User: The target is a DUF3127 domain-containing protein from Bacteroidota.

Target sequence: MSFEVKGKLIFIGEVQTGQGRNGEWRKREFVIETQDTYPKQICFLLWNDKVELLDSCELNDIVQVRFQLASREYNGRWYTDATAYALQRRSMQEQDYVPATEQDDFPAGAAFTDDSEEELPF

Starting minibinder: SDLAIIRAALESGEFANEEVFEAMRRLFDALEKDGLLPSETGFSEDELGELFMEYMRFENYYYNNQ

Advisor: Every structure and outcome here is a computed prediction, and none is measured.

User: Are the binder changes A16F, K33R, F52Y and M56W together predicted to reduce binding?

Advisor: Yes, they reduce predicted binding, so the starting design remains the baseline. Its loop residue Ala16 lies against target Trp25 and makes a backbone hydrogen bond with Gln19. In helix 3, Phe52 and Met56 rest on the target strands carrying Arg72 and Tyr79, while Lys33 has no steady partner. The variant cannot be placed reliably, perhaps because larger side chains crowd these sites.

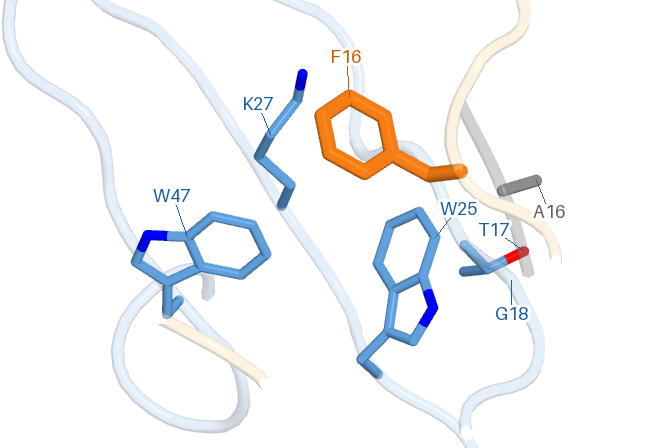
A16F near target Gly18, Trp25 and Lys27, with the old side chain gray, the new one orange and target residues blue. The close-ups each come from a single predicted structure, whose polar contacts are dashed; the text goes by what most predictions agree on, which may be fewer bonds.

User: Would the M56Y, Q66M variant be expected to bind less well than the baseline?

Advisor: No, about as well in the prediction, and neither change is kept. Binder Tyr56 retains methionine's contacts with target Arg72 and Asp81, trades Tyr79 and Thr80 for Ala70 and Ser71, and hydrogen-bonds to the Ser71 backbone. The exchange may roughly balance. Binder position 66 has no lasting contact either way.

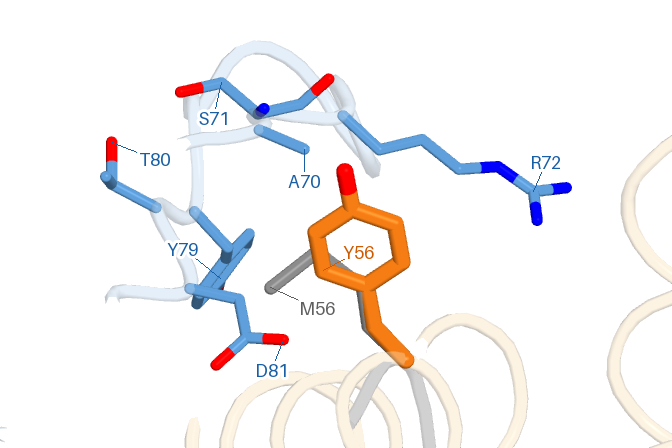
M56Y among target Ala70, Ser71, Arg72, Tyr79 and Asp81.

User: With E32R and E59F, is the predicted binder stronger or weaker?

Advisor: A weaker one is predicted, with no dependable pose. Binder Glu59 forms a salt bridge with target Arg72, which phenylalanine cannot replace, and Glu32 grazes Tyr74. Removing both acids and adding a positive charge probably suits the Arg72 region poorly.

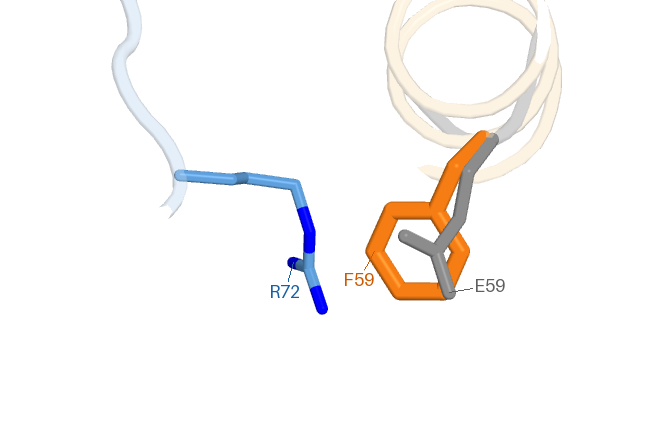
E59F beside target Arg72.

User: Do A16N, F28L, Y55Q and R57V lower predicted binding?

Advisor: Yes, they lower it, and the computed placement becomes uncertain. Binder Arg57 pairs with target Glu29 and leans on Leu45; valine has neither the charge nor the reach. The other changes alter binder Ala16 against target Trp25, Phe28 against Tyr74, and Tyr55 at the edge of Arg72, so no single cause stands out.

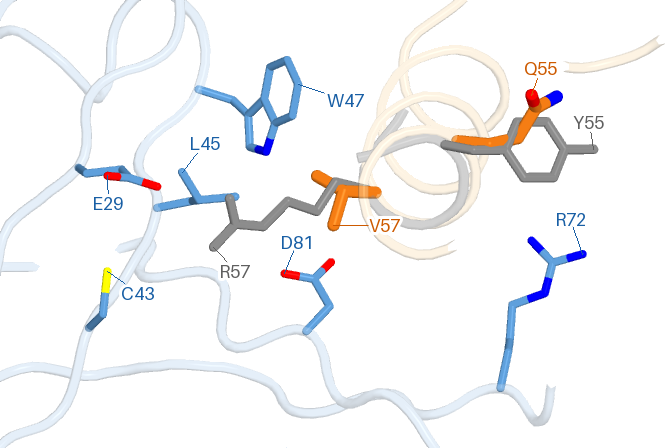
R57V and Y55Q with target Glu29, Leu45, Arg72 and Asp81.

User: Would F28M, E54P, F58L and N60E give a poorer predicted binder?

Advisor: Yes, a poorer one, whose position is unresolved in the model. Binder Phe28 loses its ring against target Tyr74, as does Phe58 against Trp25, Lys27 and Trp47. Proline removes the salt bridge from binder Glu54 to target Lys27 and may distort helix 3. Binder Asn60 hydrogen-bonds to target Asp81, which could repel a glutamate.

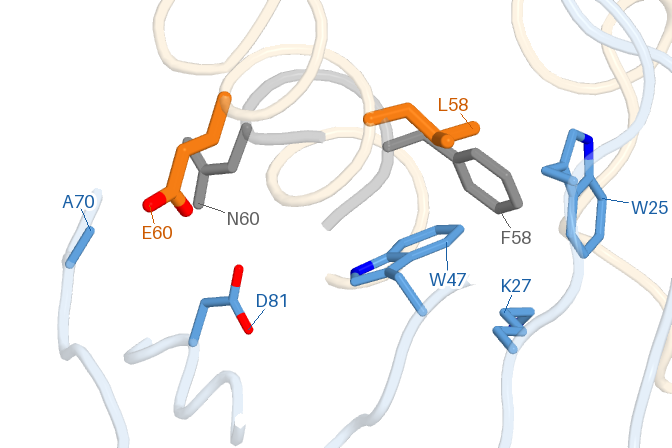
F58L and N60E near target Trp25, Trp47 and Asp81, with the variant laid onto the baseline pose.

User: Which better describes the E18A, Y62Q variant in the predictions, stronger or weaker?

Advisor: Weaker, with no clear binding mode predicted. Binder Glu18 and Tyr62 both touch the target loop at Gly20, and Tyr62 also lies on Arg21 and hydrogen-bonds to its backbone. Smaller side chains may leave that loop poorly held.

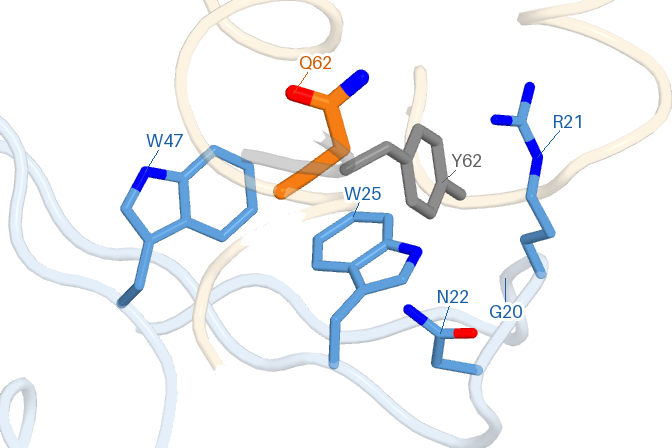
Y62Q near target Gly20, Arg21 and Asn22, overlaid on the baseline pose.

User: Are N17D and F28D expected to reduce binding?

Advisor: Yes, predicted binding falls, and the pose is in doubt. Binder Asn17 only brushes target Gln19 and Trp25, whereas Phe28 rests on Tyr74. A short, charged aspartate is probably a poor substitute for that ring, though the two changes are not separated.

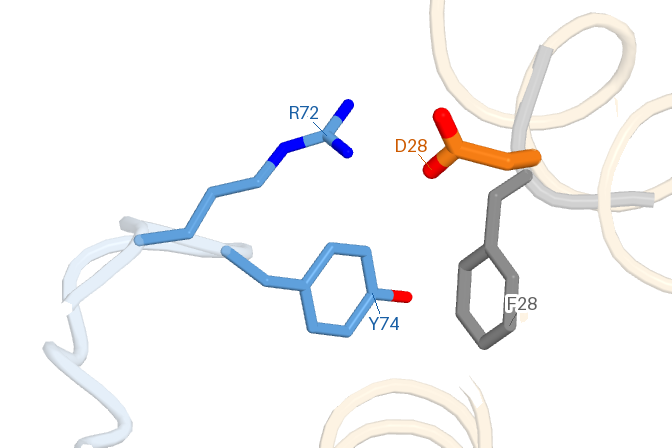
F28D near target Arg72 and Tyr74, overlaid on the baseline pose.

User: Would the G13Q, A16E, F21Y, N60Y variant be predicted to bind less well?

Advisor: Yes, less well, and no reliable complex emerges from the prediction. Binder Gly13 and Ala16 make backbone hydrogen bonds to target Gln16 and Gln19, and replacing glycine could reshape their loop. Tyrosine may also be too long to reproduce the bond from binder Asn60 to target Asp81. Binder Phe21 only skims target Arg21.

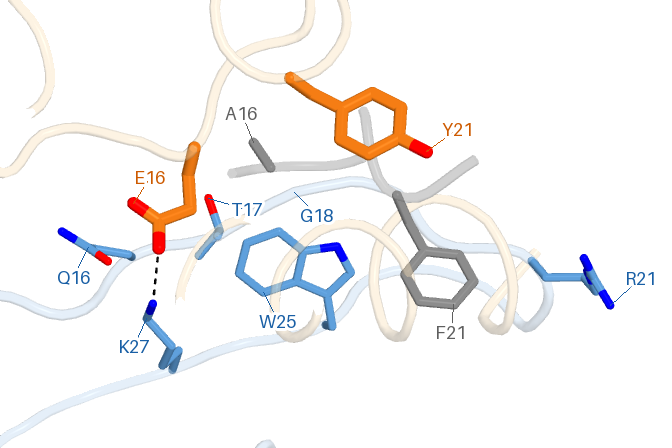
A16E and F21Y with target Gln16, Gly18, Arg21 and Trp25.

User: Do A16E, N17F, E50K and M56Y make a stronger or a weaker predicted binder?

Advisor: A stronger predicted binder, and all four enter the baseline. Binder Glu16 only grazes the target, while Phe17 takes over the backbone hydrogen bond with target Gln19. Binder Tyr56 again bonds to the target's Ser71 backbone, Met53 gains contact with Asp81, and Lys50 has no steady partner. A16E and M56Y each appeared earlier without a gain, so the benefit may come from the other changes or from the combination.

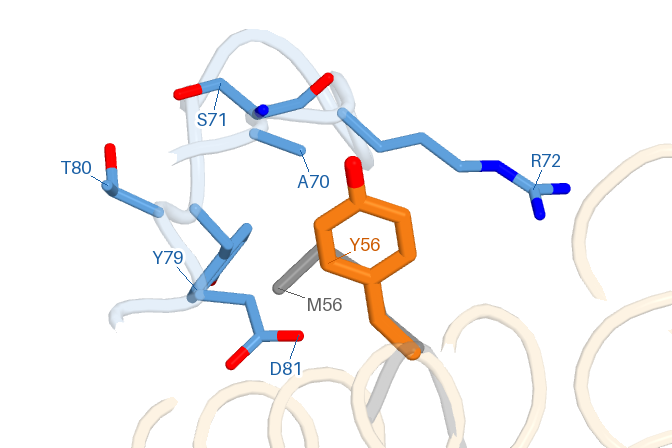
M56Y with target Ala70, Ser71, Arg72 and Asp81.

User: Do F17Y, D46V, L48I and F52Y reduce predicted binding from this baseline?

Advisor: Yes, sharply, and the modelled pose cannot be trusted. Binder Phe52 sits against target Arg72, Tyr74 and Tyr79, where an added hydroxyl may lack room or a partner. Binder Phe17, which bonds to target Gln19 through its backbone, also gains a hydroxyl. Leu48 and Asp46 of the binder make little or no contact.

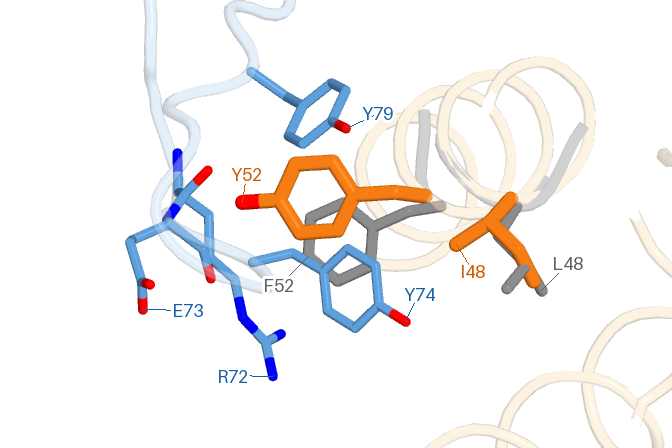
F52Y and L48I near target Arg72, Tyr74 and Tyr79, overlaid on the baseline pose.

User: Would F17D with F28L be expected to bind less well?

Advisor: Yes, less well in the prediction, with no settled placement. Leucine offers less flat surface to target Tyr74 than binder Phe28 does. Aspartate could in principle keep the backbone bond from binder position 17 to target Gln19, so that contact does not explain the loss.

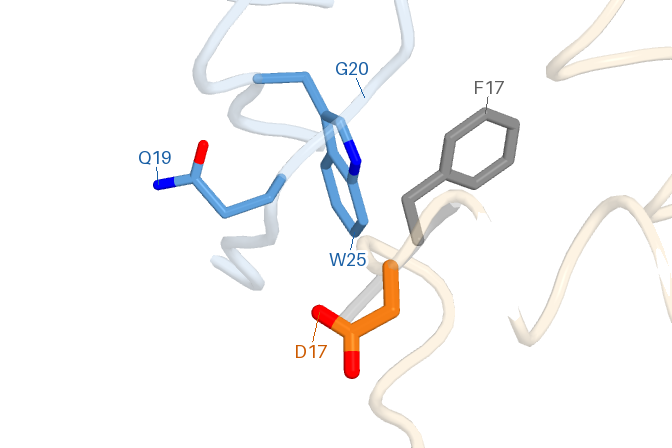
F17D near target Gln19, Gly20 and Trp25, overlaid on the baseline pose.

User: Is the F17N, F52Y variant predicted to be stronger or weaker?

Advisor: Much weaker in the prediction, and its pose is unreliable. Binder position 17, beside target Gln19, returns to the asparagine that the starting design accommodates. That casts more suspicion on the hydroxyl of binder Tyr52 among target Arg72, Tyr74 and Tyr79, without isolating it.

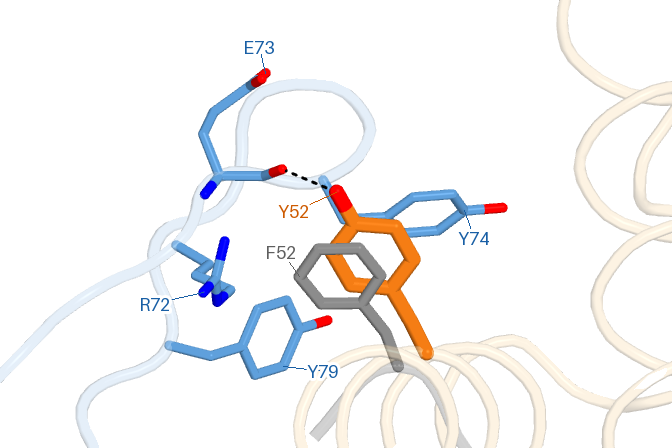
F52Y with target Arg72, Glu73, Tyr74 and Tyr79.

User: Are E16H, F52V, R57L and Y62R predicted to reduce binding?

Advisor: Yes, predicted binding drops steeply, leaving no credible pose. Binder Glu16 has only slight contacts to lose. Valine, however, probably underfills the site of binder Phe52, leucine forfeits the salt bridge from Arg57 to target Glu29, and replacing Tyr62 with arginine brings a like charge toward target Arg21.

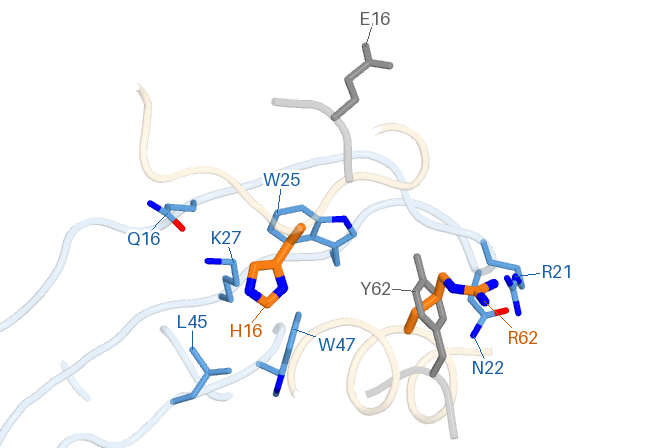
E16H and Y62R near target Gln16, Arg21 and Trp25, overlaid on the baseline pose.

User: Would the G49A, E54A variant be predicted to bind less well?

Advisor: No, it is predicted to bind far better, and both changes join the baseline. In helix 3, binder Ala49 sits against target Tyr79, which glycine hardly reached. Binder Ala54 gives up the salt bridge to target Lys27 and meets Phe122, at the end of the target's tail. Binder Leu10 and Phe15 also pick up contacts with that tail. A plausible reading is that removing the glutamate opens a nonpolar pocket for Phe122 while Ala49 steadies the helix, though their shares are unknown.

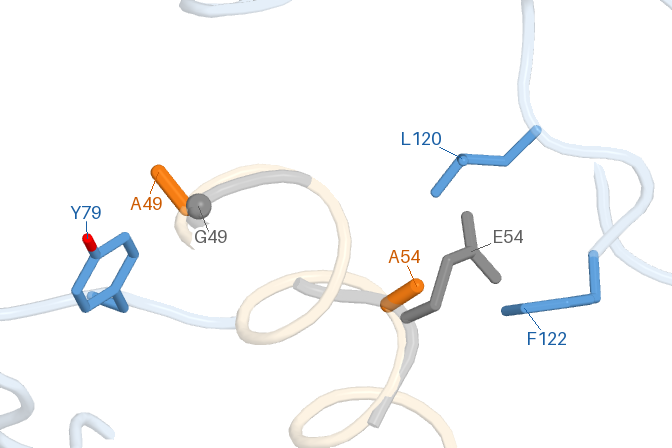
E54A and G49A with target Tyr79, Leu120 and Phe122, the old binder laid onto the new pose.

User: Which describes the E14Q, F17N, K50E, F52Y variant as modelled, stronger or weaker?

Advisor: Far weaker as modelled, with no secure placement. In the baseline, binder Phe17 now touches target Trp25 and Phe122, contacts that asparagine would probably weaken. Binder Lys50 lies near target Glu118, which could repel a glutamate, and the suspect F52Y recurs. Binder Glu14 has no regular partner.

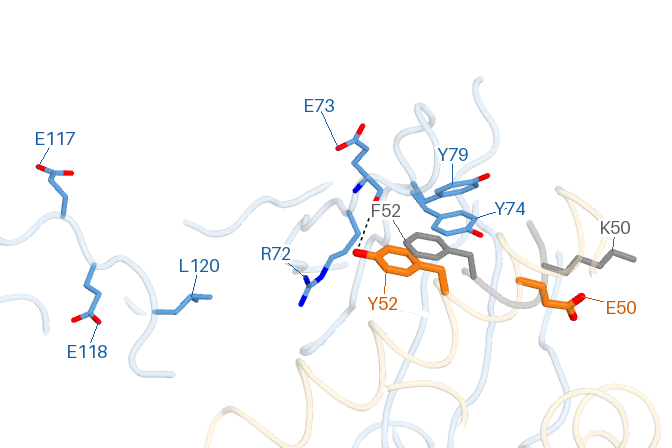
F52Y and K50E with target Arg72, Tyr74, Tyr79, Glu118 and Leu120.

User: Do F28Y and E32M cut predicted binding?

Advisor: Yes, predicted binding falls a long way, and the pose becomes doubtful. Binder Phe28 and Glu32 both lie against target Tyr74, and Glu32 now forms a salt bridge with Arg72. Methionine cannot make that pair, and the new hydroxyl at position 28 may fit badly.

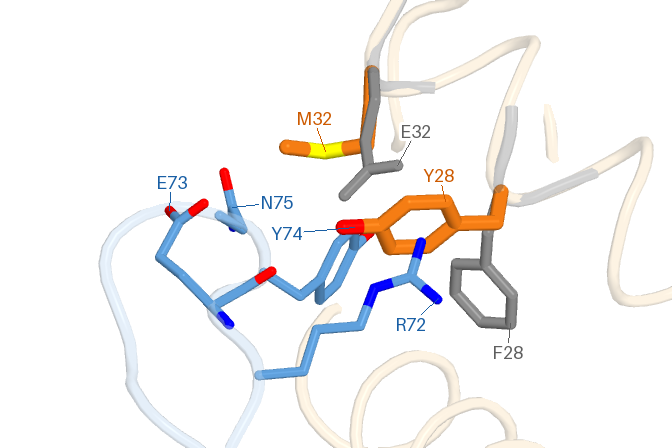
F28Y and E32M near target Arg72, Tyr74 and Asn75, overlaid on the baseline pose.

User: Would L31A with K33H be expected to bind less well?

Advisor: No, it is expected to bind better, and both are carried forward. Binder Ala31 keeps only a faint touch of leucine's contact with target Tyr74, and position 33 stays clear of the target. Elsewhere, binder Pro38 meets target Asn75, and Lys50 reaches Leu120 and the Glu118 backbone, while Leu10 leaves Pro121 and Glu32 leaves Tyr74. The binder may settle slightly differently, but the contacts at the changed positions do not explain the gain.

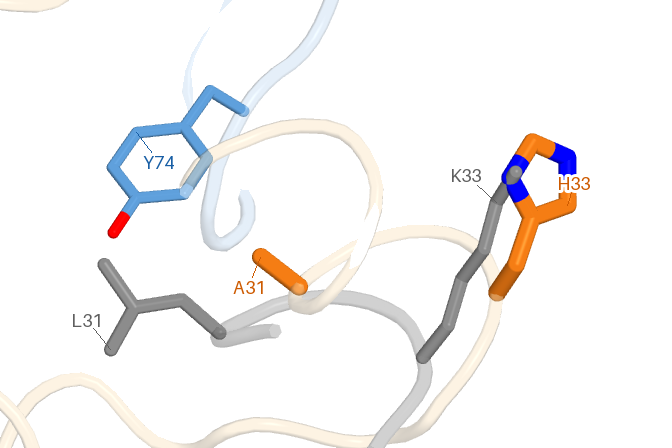
L31A and K33H with target Tyr74.

User: Do F28W, F52V, Y61L and N65Q give a stronger or a weaker predicted binder?

Advisor: A much weaker predicted binder, which cannot be positioned with confidence. Tryptophan may crowd binder position 28 against target Tyr74, and valine removes the ring at 52. Leucine cannot copy binder Tyr61, which lies on target Trp25 and Trp47 and hydrogen-bonds to Asn48. Binder Asn65 makes only glancing contact with target Asn22.

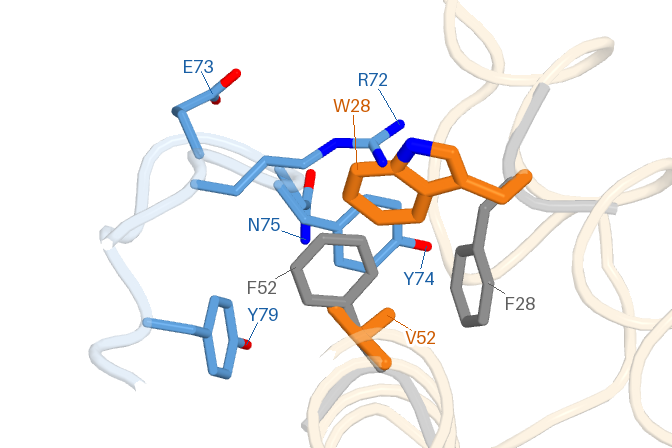
F52V and F28W near target Arg72, Tyr74 and Tyr79, overlaid on the baseline pose.

User: Which design comes out best, and what does this target want from a binder?

Advisor: The best carries A16E, N17F, L31A, K33H, G49A, E50K, E54A and M56Y. It is predicted to bind far better than the start, with a confidently modelled interface.

Its sequence is: SDLAIIRAALESGEFEFEEVFEAMRRLFDAAEHDGLLPSETGFSEDELAKLFMAYYRFENYYYNNQ

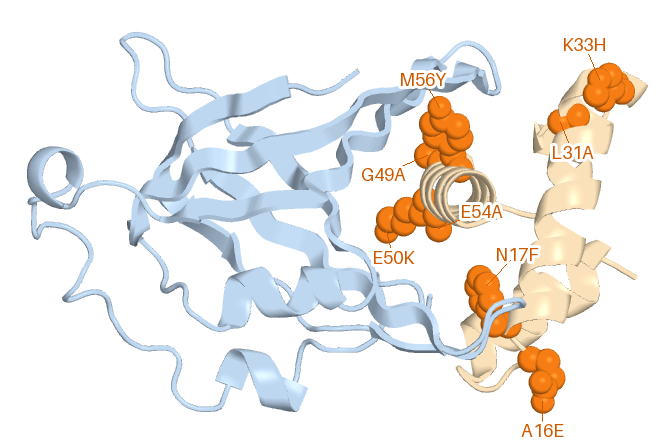
The final complex, with the target pale blue, the binder pale orange and side chains that differ from the start as orange spheres.

The predictions favor a nonpolar pocket for target Phe122, with a small alanine at binder position 54 alongside Leu10, Phe15, Phe17, Val20, Met24, Leu51 and Phe58. They also favor binder Ala49 against target Tyr79, and aromatic rings along the target's strands: Phe28 and Phe52 at Tyr74, Tyr56 by Ser71, and Phe58 and Tyr61 on Trp25 and Trp47.

Around that core, the favored design matches the target's polar groups. Binder Glu32 and Glu59 pair with target Arg72, while Glu18, Glu22 and Tyr62 hold Arg21. Binder Arg57 pairs with target Glu29, Asn60 bonds to Asp81, and Lys50 reaches the tail.

The predictions argue against replacing binder Phe28 or Phe52, even with tyrosine, against removing the charges that face target Arg72 and Glu29, and against proline within helix 3. Every variant combines several changes, so these preferences are inferences rather than isolated effects.